# Antibody Fv design against an archaeal methyl-accepting chemotaxis protein

Target, a methyl-accepting chemotaxis protein from Archaea (possibly a single domain): MNEIRKNEKLTPEERARVLSRLHSLLYWVGVLIPEEELIDDQRIPLRDVVYDFTSKEEPTDDEVRGALALAHLLEEKAKVLEEKLQTEELTRLKARKLYEEIAGLLRAVADLRHSKSQDFEIKAKALMSKVDDERRWLEFIEKIKR

Starting Fv, numbered sequentially along each chain: VH: EVQLQQSGPELVKPGASVKMSCKASGYTFTLYNMHWVKQKPGQGLEWIGYIDPSDGGIKYNEKFKGKATLTSDKSSSTAYMELSSLTSEDSAVYYCARHLAGGYWGQGTLVTVSA VL: DIVMTQSPATLSVTPGDRVSLSCRASQSITKLIHWYRQKSHESPRLLIKYASTLMSGIPSRFSGSGSGSDFTLSINSVEPEDVGVYYCQNLYQGIWTFGSGTKLEIK

Structure prediction before any mutation:
């Protein structure tokens, strides 16, 4: 059983650590792109959209332009959610949900901006070499009471 | 263009209630908390509370619990505040405000409580 | 409750003067502070977010500084249009508290 109390308020120290990890190159490991995301009041099947684009060998100029436009919208939403994480009174559960959504959106942004799989593989390899730091961070999140 | 359009001025008698509105446009209503702020004539700003339109979560300044009631309607992108048991101390301009990403404020709703 | 203490209450200046407005929080709020100007019969206008970030469309003569509990809004050359009441606002943990304001007047 998890000893972390999900309804407890996020402390200022915990908040600072969560925000600091969000800007780490390691925050993307183990984080899923959201299956659906609300953009401009429409539910977008974001995971499928990103997968369809990144699997293309030679996307058209229009497809690249559309991916970059979507990446911009996602990045703007991620900034808003980060401001909520910075400023709002949050439970540990809400903070975790916000962190995971922000990180997933930022991963989607990175994927949409890198249409060739070779660049993605190079960055993924760099991220995986830091897996031990990510595991320590995930353990911290799960055991915030220390 | 982000806009917060508030309902018009209210002239009401002591003991009555008033409900005012704040219609949001130009952004995704459910992404942002809607705050309410009171300003008595010639005085400073006093926070009333906020509503999170995504889940209906509310936080009140303790001073306004029992005085103010916050609600919202996702389908019309409108936040509401009701003030009950009005006294002359409730005469003020009331603002709605979206805190994040630009600090947008409505134009204010003047409430005048007069016998 | 976090109390925001603004000083001075009133500041009378001549155009071209450099001015500094002070805001002190009763506890650390990190950089979670906004600065507003309110002109007569208008809504507050956000000038500076998060202690030091100047909002789009606000003249560069405005700046903000501080972290923790002591914050300053500076105007390096006051213009007549800067007349109004300036409020600092604490945002720590989603609870808003405002300073009592500094009224800026032109002599």
């Amino acid at each position: 059983m998890n000893e972390i109390r999900k309804n407890e308020k996020l402390t200022p120290e915990e908040r600072a650590r969560v925000l600091s990890r969000l800007h780490s190159l390691l925050y993307w490991v183990g984080v899923l792109i959201p299956e659906e995301e609300l953009i401009d009041d429409q539910r977008i099947p974001l995971r499928d959209v990103v997968y369809d684009f990144t699997s293309k060998e030679e996307p058209t100029d229009d497809e690249v332009r559309g991916a970059l436009a979507l990446a911009h919208l996602l990045e703007e939403k991620a900034k808003v959610l980060e401001e909520k994480l910075q400023t709002e009174e949050l439970t540990r559960l809400k903070a975790r949900k916000l962190y995971e959504e922000i990180a997933g959106l930022l991963r989607a942004v990175a994927d949409l901006r890198h249409s060739k799989s070779q660049d993605f593989e190079i960055k993924a390899k760099a991220l995986m070499s830091k897996v031990d730091d990510e595991r320590r961070w995930l353990e911290f999140i799960e055991k915030i009471k220390r | 263009e982000v806009q917060l359009q508030q309902s018009g001025p209210e002239l009401v008698k002591p003991g009555a209630s008033v409900k005012m509105s704040c219609k949001a446009s130009g952004y995704t209503f459910t992404l942002y908390n809607m705050h309410w702020v009171k300003q008595k004539p010639g005085q400073g700003l006093e926070w009333i509370g906020y509503i999170d339109p995504s889940d209906g979560g509310i936080k009140y300044n303790e001073k306004f619990k029992g005085k103010a009631t916050l609600t919202s309607d996702k389908s019309s992108s409108t936040a509401y505040m009701e003030l009950s048991s009005l006294t002359s101390e409730d005469s003020a301009v009331y603002y709605c405000a979206r805190h994040l990403a630009g600090g947008y404020w409505g134009q204010g709703t003047l409430v005048t409580v007069s016998a | 409750d976090i109390v925001m203490t603004q000083s001075p209450a009133t500041l009378s200046v001549t155009p071209g003067d450099r001015v500094s407005l002070s805001c002190r929080a009763s506890q650390s709020i990190t950089k979670l502070i906004h600065w507003y100007r309110q002109k007569s019969h208008e809504s507050p206008r956000l000038l500076i977010k998060y202690a030091s970030t100047l909002m789009s469309g606000i003249p560069s003569r405005f700046s903000g500084s501080g972290s923790g509990s002591d914050f300053t809004l500076s105007i390096n050359s006051v213009e007549p249009e800067d007349v109004g009441v300036y409020y600092c606002q604490n945002l720590y943990q989603g609870i808003w508290t405002f300073g009592s304001g500094t009224k800026l007047e032109i002599k």

All structures and binding effects described here are computed predictions, not measurements.

## Trial 1: heavy-chain L100G and light-chain Y50R/L91Y

In the starting design, heavy-chain L100 (CDR-H3) rests against target E83 and K84. Light-chain Y50 (CDR-L2) hydrogen-bonds to target E83 and lies against E83 and T87, while light-chain L91 (CDR-L3) grazes T87. With all three changed, predicted affinity decreases sharply, and the starting design remains the current lead. No reliable binding mode emerges. Lost packing against the target helix is a plausible cause, but no single change can be blamed.

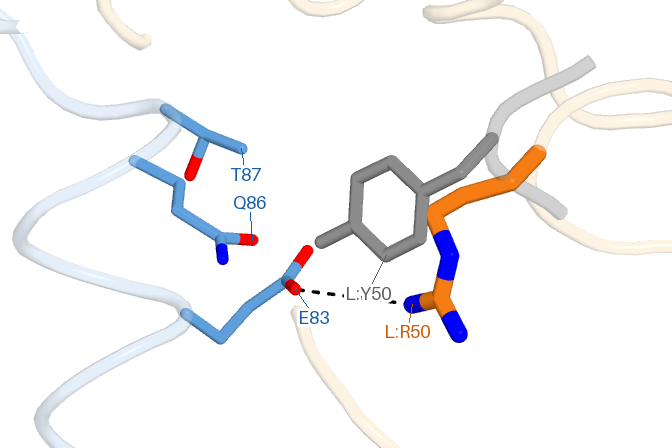
Light-chain Y50R near target E83, Q86 and T87, with the old side chain gray, the new one orange and target residues blue. In every panel, a dashed line is a polar contact in that particular model; the description keeps to bonds found in a majority of the models.

## Trial 2: heavy-chain L100K and light-chain Y50D

This pair places charges at heavy-chain L100 and light-chain Y50, both of which contact target E83. The result is a large decrease in predicted affinity, and the pair is discarded. The complex cannot be modelled with confidence. Aspartate may repel target E83, and lysine may sit poorly beside target K84.

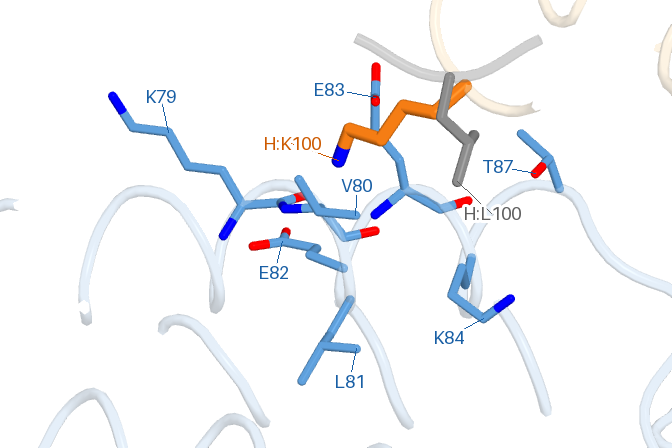
Heavy-chain L100K, overlaid on the earlier design's pose, near target V80, E83, K84 and T87.

## Trial 3: light-chain Q93N

Light-chain Q93 (CDR-L3) lies against target E89, and their backbones share a hydrogen bond. Predicted affinity increases, making this variant the current lead. N93 still contacts target E89, but its backbone now pairs with T87, and it gains a hydrogen bond to R15. The shorter amide probably fits better between these target residues.

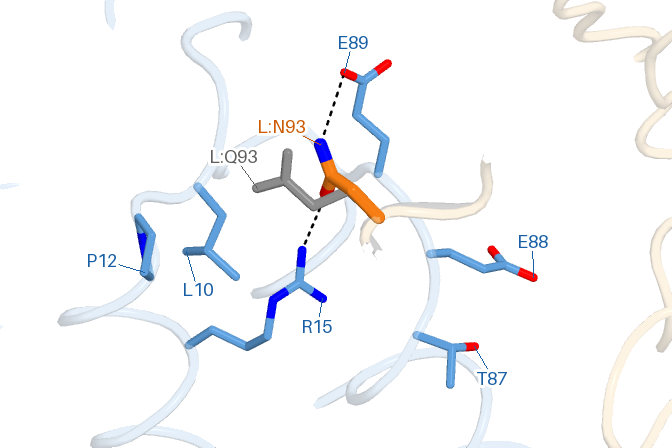
Light-chain Q93N with target R15, T87, E88 and E89.

## Trial 4: heavy-chain L100V and light-chain L91F

In the current lead, heavy-chain L100 contacts target E83 and K84, and light-chain L91 sits against target T87. The pair increases predicted affinity, and both changes are carried forward. V100 keeps the leucine's contacts and adds target V80. F91 presses on target T87, which light-chain Y50 no longer covers. Closer nonpolar packing along the helix may explain the gain, although this trial cannot divide the credit.

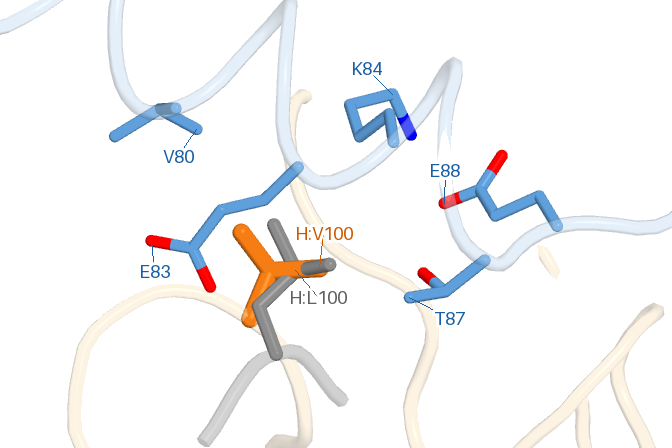
Heavy-chain L100V with target V80, E83, K84 and T87.

## Trial 5: light-chain F91L

Light-chain F91, in contact with target T87, reverts to leucine while heavy-chain V100 stays. Predicted affinity decreases, so F91 is retained. Leucine only brushes target T87, and light-chain Y50 regains its contact there without making up the loss. This isolates a benefit of phenylalanine, probably because its ring covers the threonine more fully.

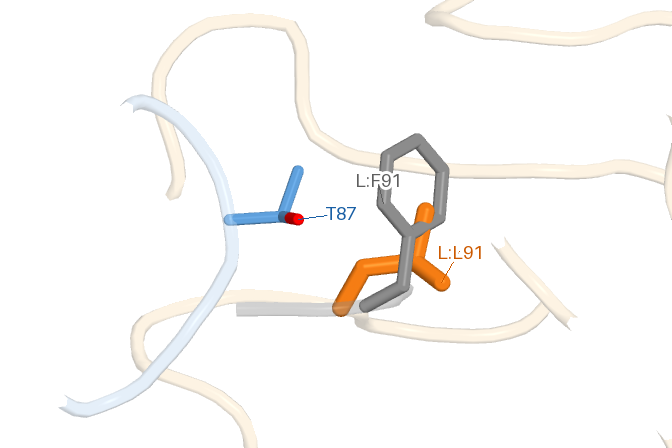
Light-chain F91L beside target T87.

## Trial 6: heavy-chain T28L/Y32F and light-chain N93V

In CDR-H1, heavy-chain T28 skims target L38, D40 and D41, and heavy-chain Y32 rests on target V80. Light-chain N93 engages target R15, T87 and E89. A steep decrease in predicted affinity leaves the current lead in place. No dependable pose is found. Valine lacks a hydrogen-bonding side chain to offer target R15, but the heavy-chain changes may also contribute.

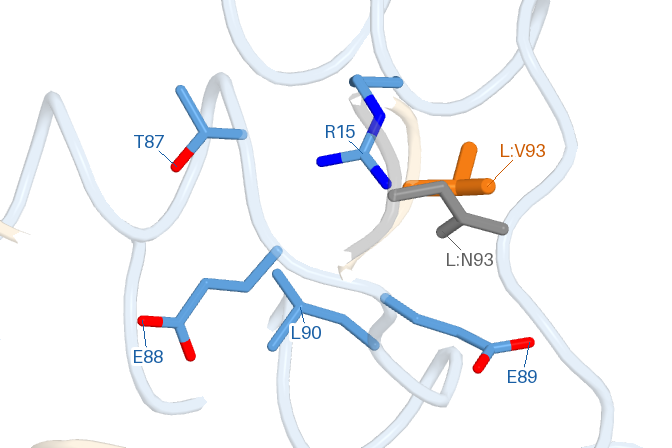
Light-chain N93V with target R15, T87, E88 and E89.

## Trial 7: heavy-chain G57D

Heavy-chain G57 (CDR-H2) has no consistent contact with the target. Predicted affinity is essentially unchanged, and the change is not adopted. D57 and heavy-chain D52 both gain salt bridges to target K94, and heavy-chain T28 settles against target L38. The added ion pairs may do little more than repay the cost of shedding water and crowding acidic groups together.

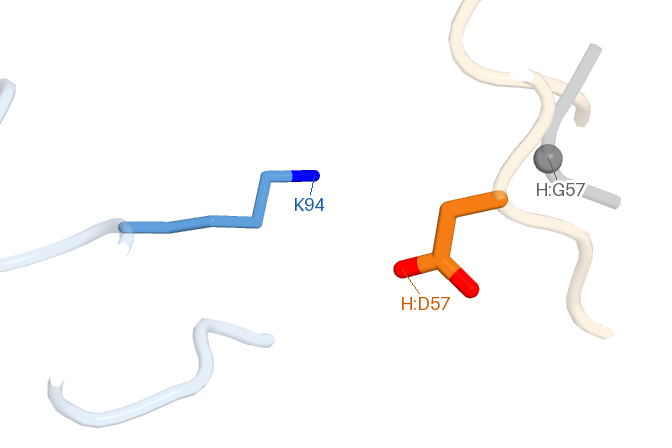
Heavy-chain G57D beside target K94.

## Trial 8: light-chain F91S

A small polar side chain replaces the ring of light-chain F91, which lies against target T87. Predicted affinity decreases markedly, and F91 stays. The variant has no well-defined binding mode. Together with the leucine result, this suggests that the position needs nonpolar bulk to cover target T87 and perhaps to support the neighbouring binder loops.

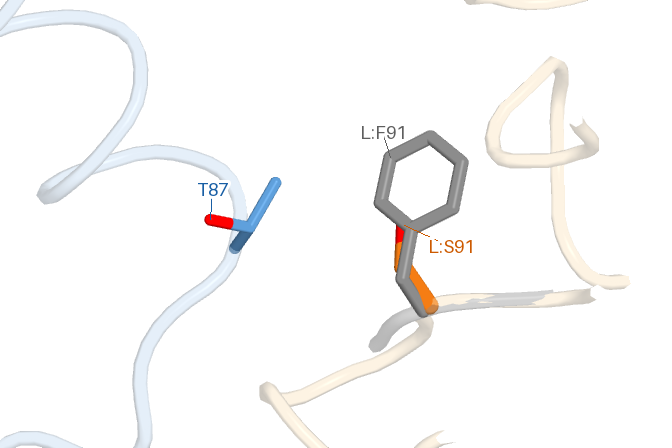
Light-chain F91S, overlaid on the earlier design's pose, beside target T87.

## Trial 9: heavy-chain G102S

Heavy-chain G102 (CDR-H3) makes no persistent target contact. Serine decreases predicted affinity and is not kept. It finds no partner either, while backbone hydrogen bonds disappear between heavy-chain A101 and target E83 and between heavy-chain L31 and target K84. Heavy-chain V100 loses target V80, and heavy-chain D52 approaches the like-charged target E88. Glycine probably permits a loop shape that positions its neighbours.

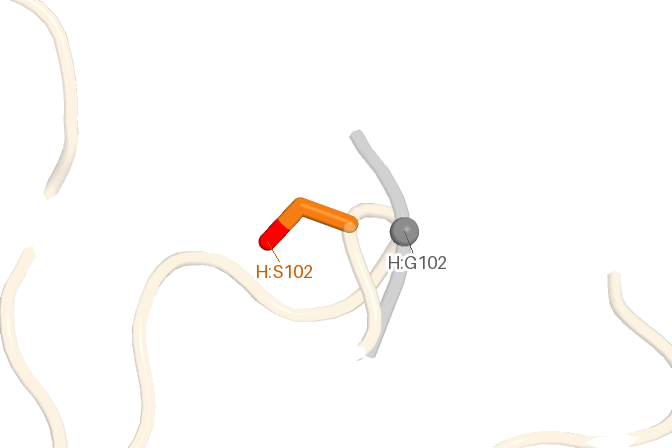
Heavy-chain G102S, with no target residue close enough to be drawn.

## Trial 10: light-chain N93K

Light-chain N93 hydrogen-bonds to target R15 and the T87 backbone, and contacts E89. With lysine here, predicted affinity decreases steeply, so asparagine remains. No credible pose results. Although the acidic target E89 is close, lysine's side chain cannot accept a hydrogen bond from R15 and probably repels it.

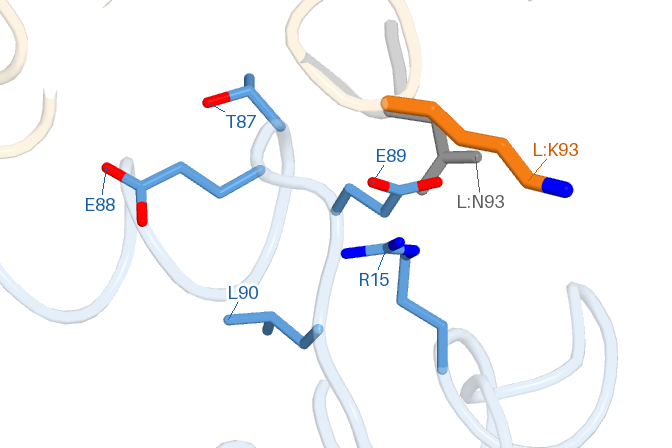
Light-chain N93K, overlaid on the earlier design's pose, near target R15, T87, E88 and E89.

## Trial 11: heavy-chain T28I

Heavy-chain T28 makes only glancing contact with target L38, D40 and D41. Predicted affinity decreases, and the current lead stands. I28 nestles against target L38, heavy-chain A101 reaches target V80, and heavy-chain D52 pairs with target K94. However, heavy-chain L31 loses target K77 and V80, and heavy-chain V100 also loses V80. The new peripheral contact appears to come at the expense of more useful packing on the helix.

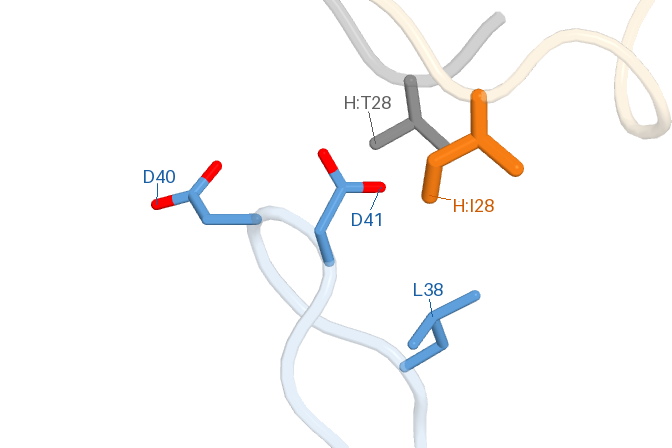
Heavy-chain T28I with target L38, D40 and D41.

## Trial 12: heavy-chain N33T/G57D/A101S

In the current lead, heavy-chain N33 lightly touches target K84 and E88, heavy-chain G57 has no regular partner, and the heavy-chain A101 backbone hydrogen-bonds to target E83. Together the changes increase predicted affinity, and all three enter the current lead.

T33 remains a marginal contact, S101 hydrogen-bonds to target E83, and D57 pairs with target K94. Heavy-chain D52 gains salt bridges to target K84 and K94, despite lying near the acidic E88. This wider polar network may account for the gain. G57D alone was neutral, so N33T, A101S or the combination is presumably needed.

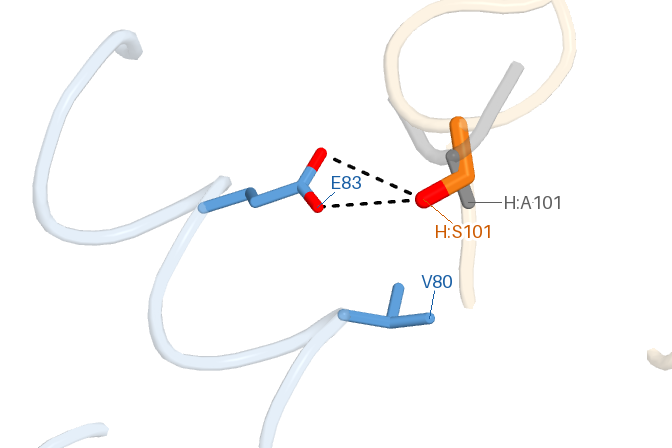
Heavy-chain A101S with target V80 and E83.

## Trial 13: heavy-chain T30F/T33Q

Both CDR-H1 threonines touch the target only lightly, heavy-chain T30 at target L38 and heavy-chain T33 at target K84 and E88. Enlarging them brings a large decrease in predicted affinity, and neither change is kept. The placement of the Fv becomes uncertain. Crowding is possible, but the weak original contacts do not explain so large a loss.

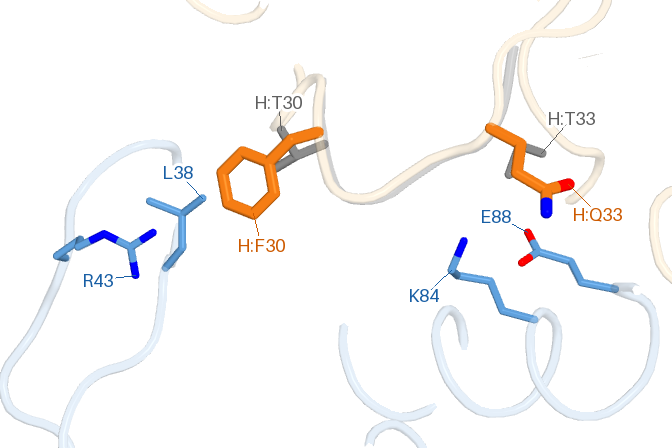
Heavy-chain T30F/T33Q, overlaid on the earlier design's pose, near target L38, R43, K84 and E88.

## Trial 14: heavy-chain Y27K/D52L and light-chain Y50G

Heavy-chain Y27 grazes target D41, and heavy-chain D52 forms salt bridges with target K84 and K94, close to E88. Light-chain Y50 lies against target E83 and hydrogen-bonds to it. Predicted affinity decreases greatly, and the set is dropped. No trustworthy complex is obtained. Leucine cannot pair with the lysines and glycine cannot replace the tyrosine's contacts, though the individual effects are unresolved.

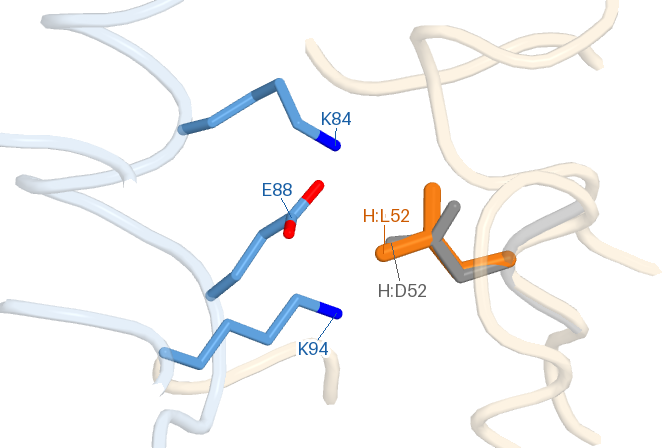
Heavy-chain D52L, overlaid on the earlier design's pose, near target K84, E88 and K94.

## Trial 15: heavy-chain T28I and light-chain Y92T

Heavy-chain T28 now rests on target L38, and light-chain Y92 (CDR-L3) brushes target P12 and T87. The pair strongly decreases predicted affinity and is not carried forward. I28 only skims target L38, D40 and D41, while T92 retains just a faint contact with target T87. Light-chain N93 gains a backbone hydrogen bond with target E89, but heavy-chain H99 loses its hydrogen bond to target T87. That loss may matter, although T28I was already unfavorable alone in an earlier background.

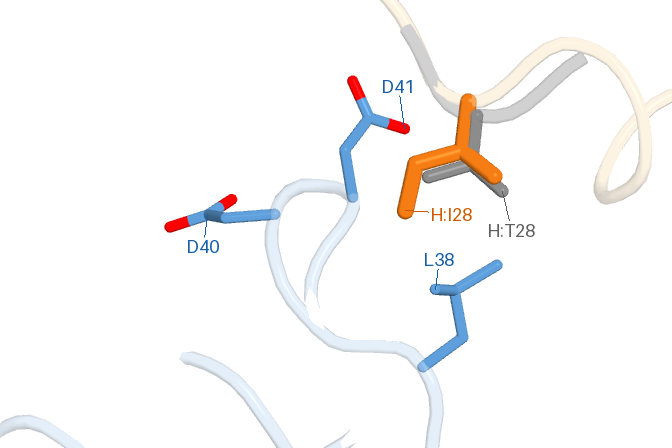
Heavy-chain T28I with target L38, D40 and D41.

## Final design

The best design is that of trial 12, carrying heavy-chain N33T/G57D/L100V/A101S and light-chain L91F/Q93N. Its predicted affinity is far higher than that of the starting Fv, and its interface is modelled with moderate confidence.

Final sequence: VH: EVQLQQSGPELVKPGASVKMSCKASGYTFTLYTMHWVKQKPGQGLEWIGYIDPSDGDIKYNEKFKGKATLTSDKSSSTAYMELSSLTSEDSAVYYCARHVSGGYWGQGTLVTVSA VL: DIVMTQSPATLSVTPGDRVSLSCRASQSITKLIHWYRQKSHESPRLLIKYASTLMSGIPSRFSGSGSGSDFTLSINSVEPEDVGVYYCQNFYNGIWTFGSGTKLEIK

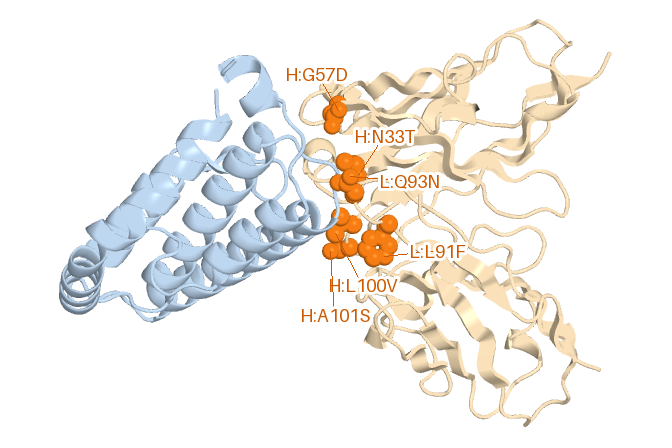
The whole final complex, with the target pale blue, the binder pale orange and side chains that differ from the start as orange spheres.

## What the target wants from a binder

The predictions favor nonpolar packing along the target helix from K77 to T87, supported by hydrogen bonds. Heavy-chain L31, Y32 and V100 cover target K77, V80, L81, E83 and K84, while light-chain L32 meets target Q86. Target E83 takes hydrogen bonds from light-chain Y50 and heavy-chain S101. Target T87 is best served by a phenylalanine at light-chain 91, alongside hydrogen bonds from heavy-chain H99 and the light-chain N93 and G94 backbone. Near target R15, a short neutral amide at light-chain 93 is preferred.

Complementary charges complete the modelled interface. Heavy-chain D52, D55 and D57 face target K94, with D52 also reaching K84, and heavy-chain K59 pairs with target E89. Extra salt bridges alone, however, need not raise predicted affinity.

The predictions disfavor smaller side chains at light-chain 91, lysine at light-chain 93, isoleucine at heavy-chain 28 and serine in place of heavy-chain G102. Replacing light-chain Y50, putting glycine or lysine at heavy-chain 100, removing the charge of heavy-chain D52 and enlarging heavy-chain T30 and T33 also look risky, although these were tested only in combinations.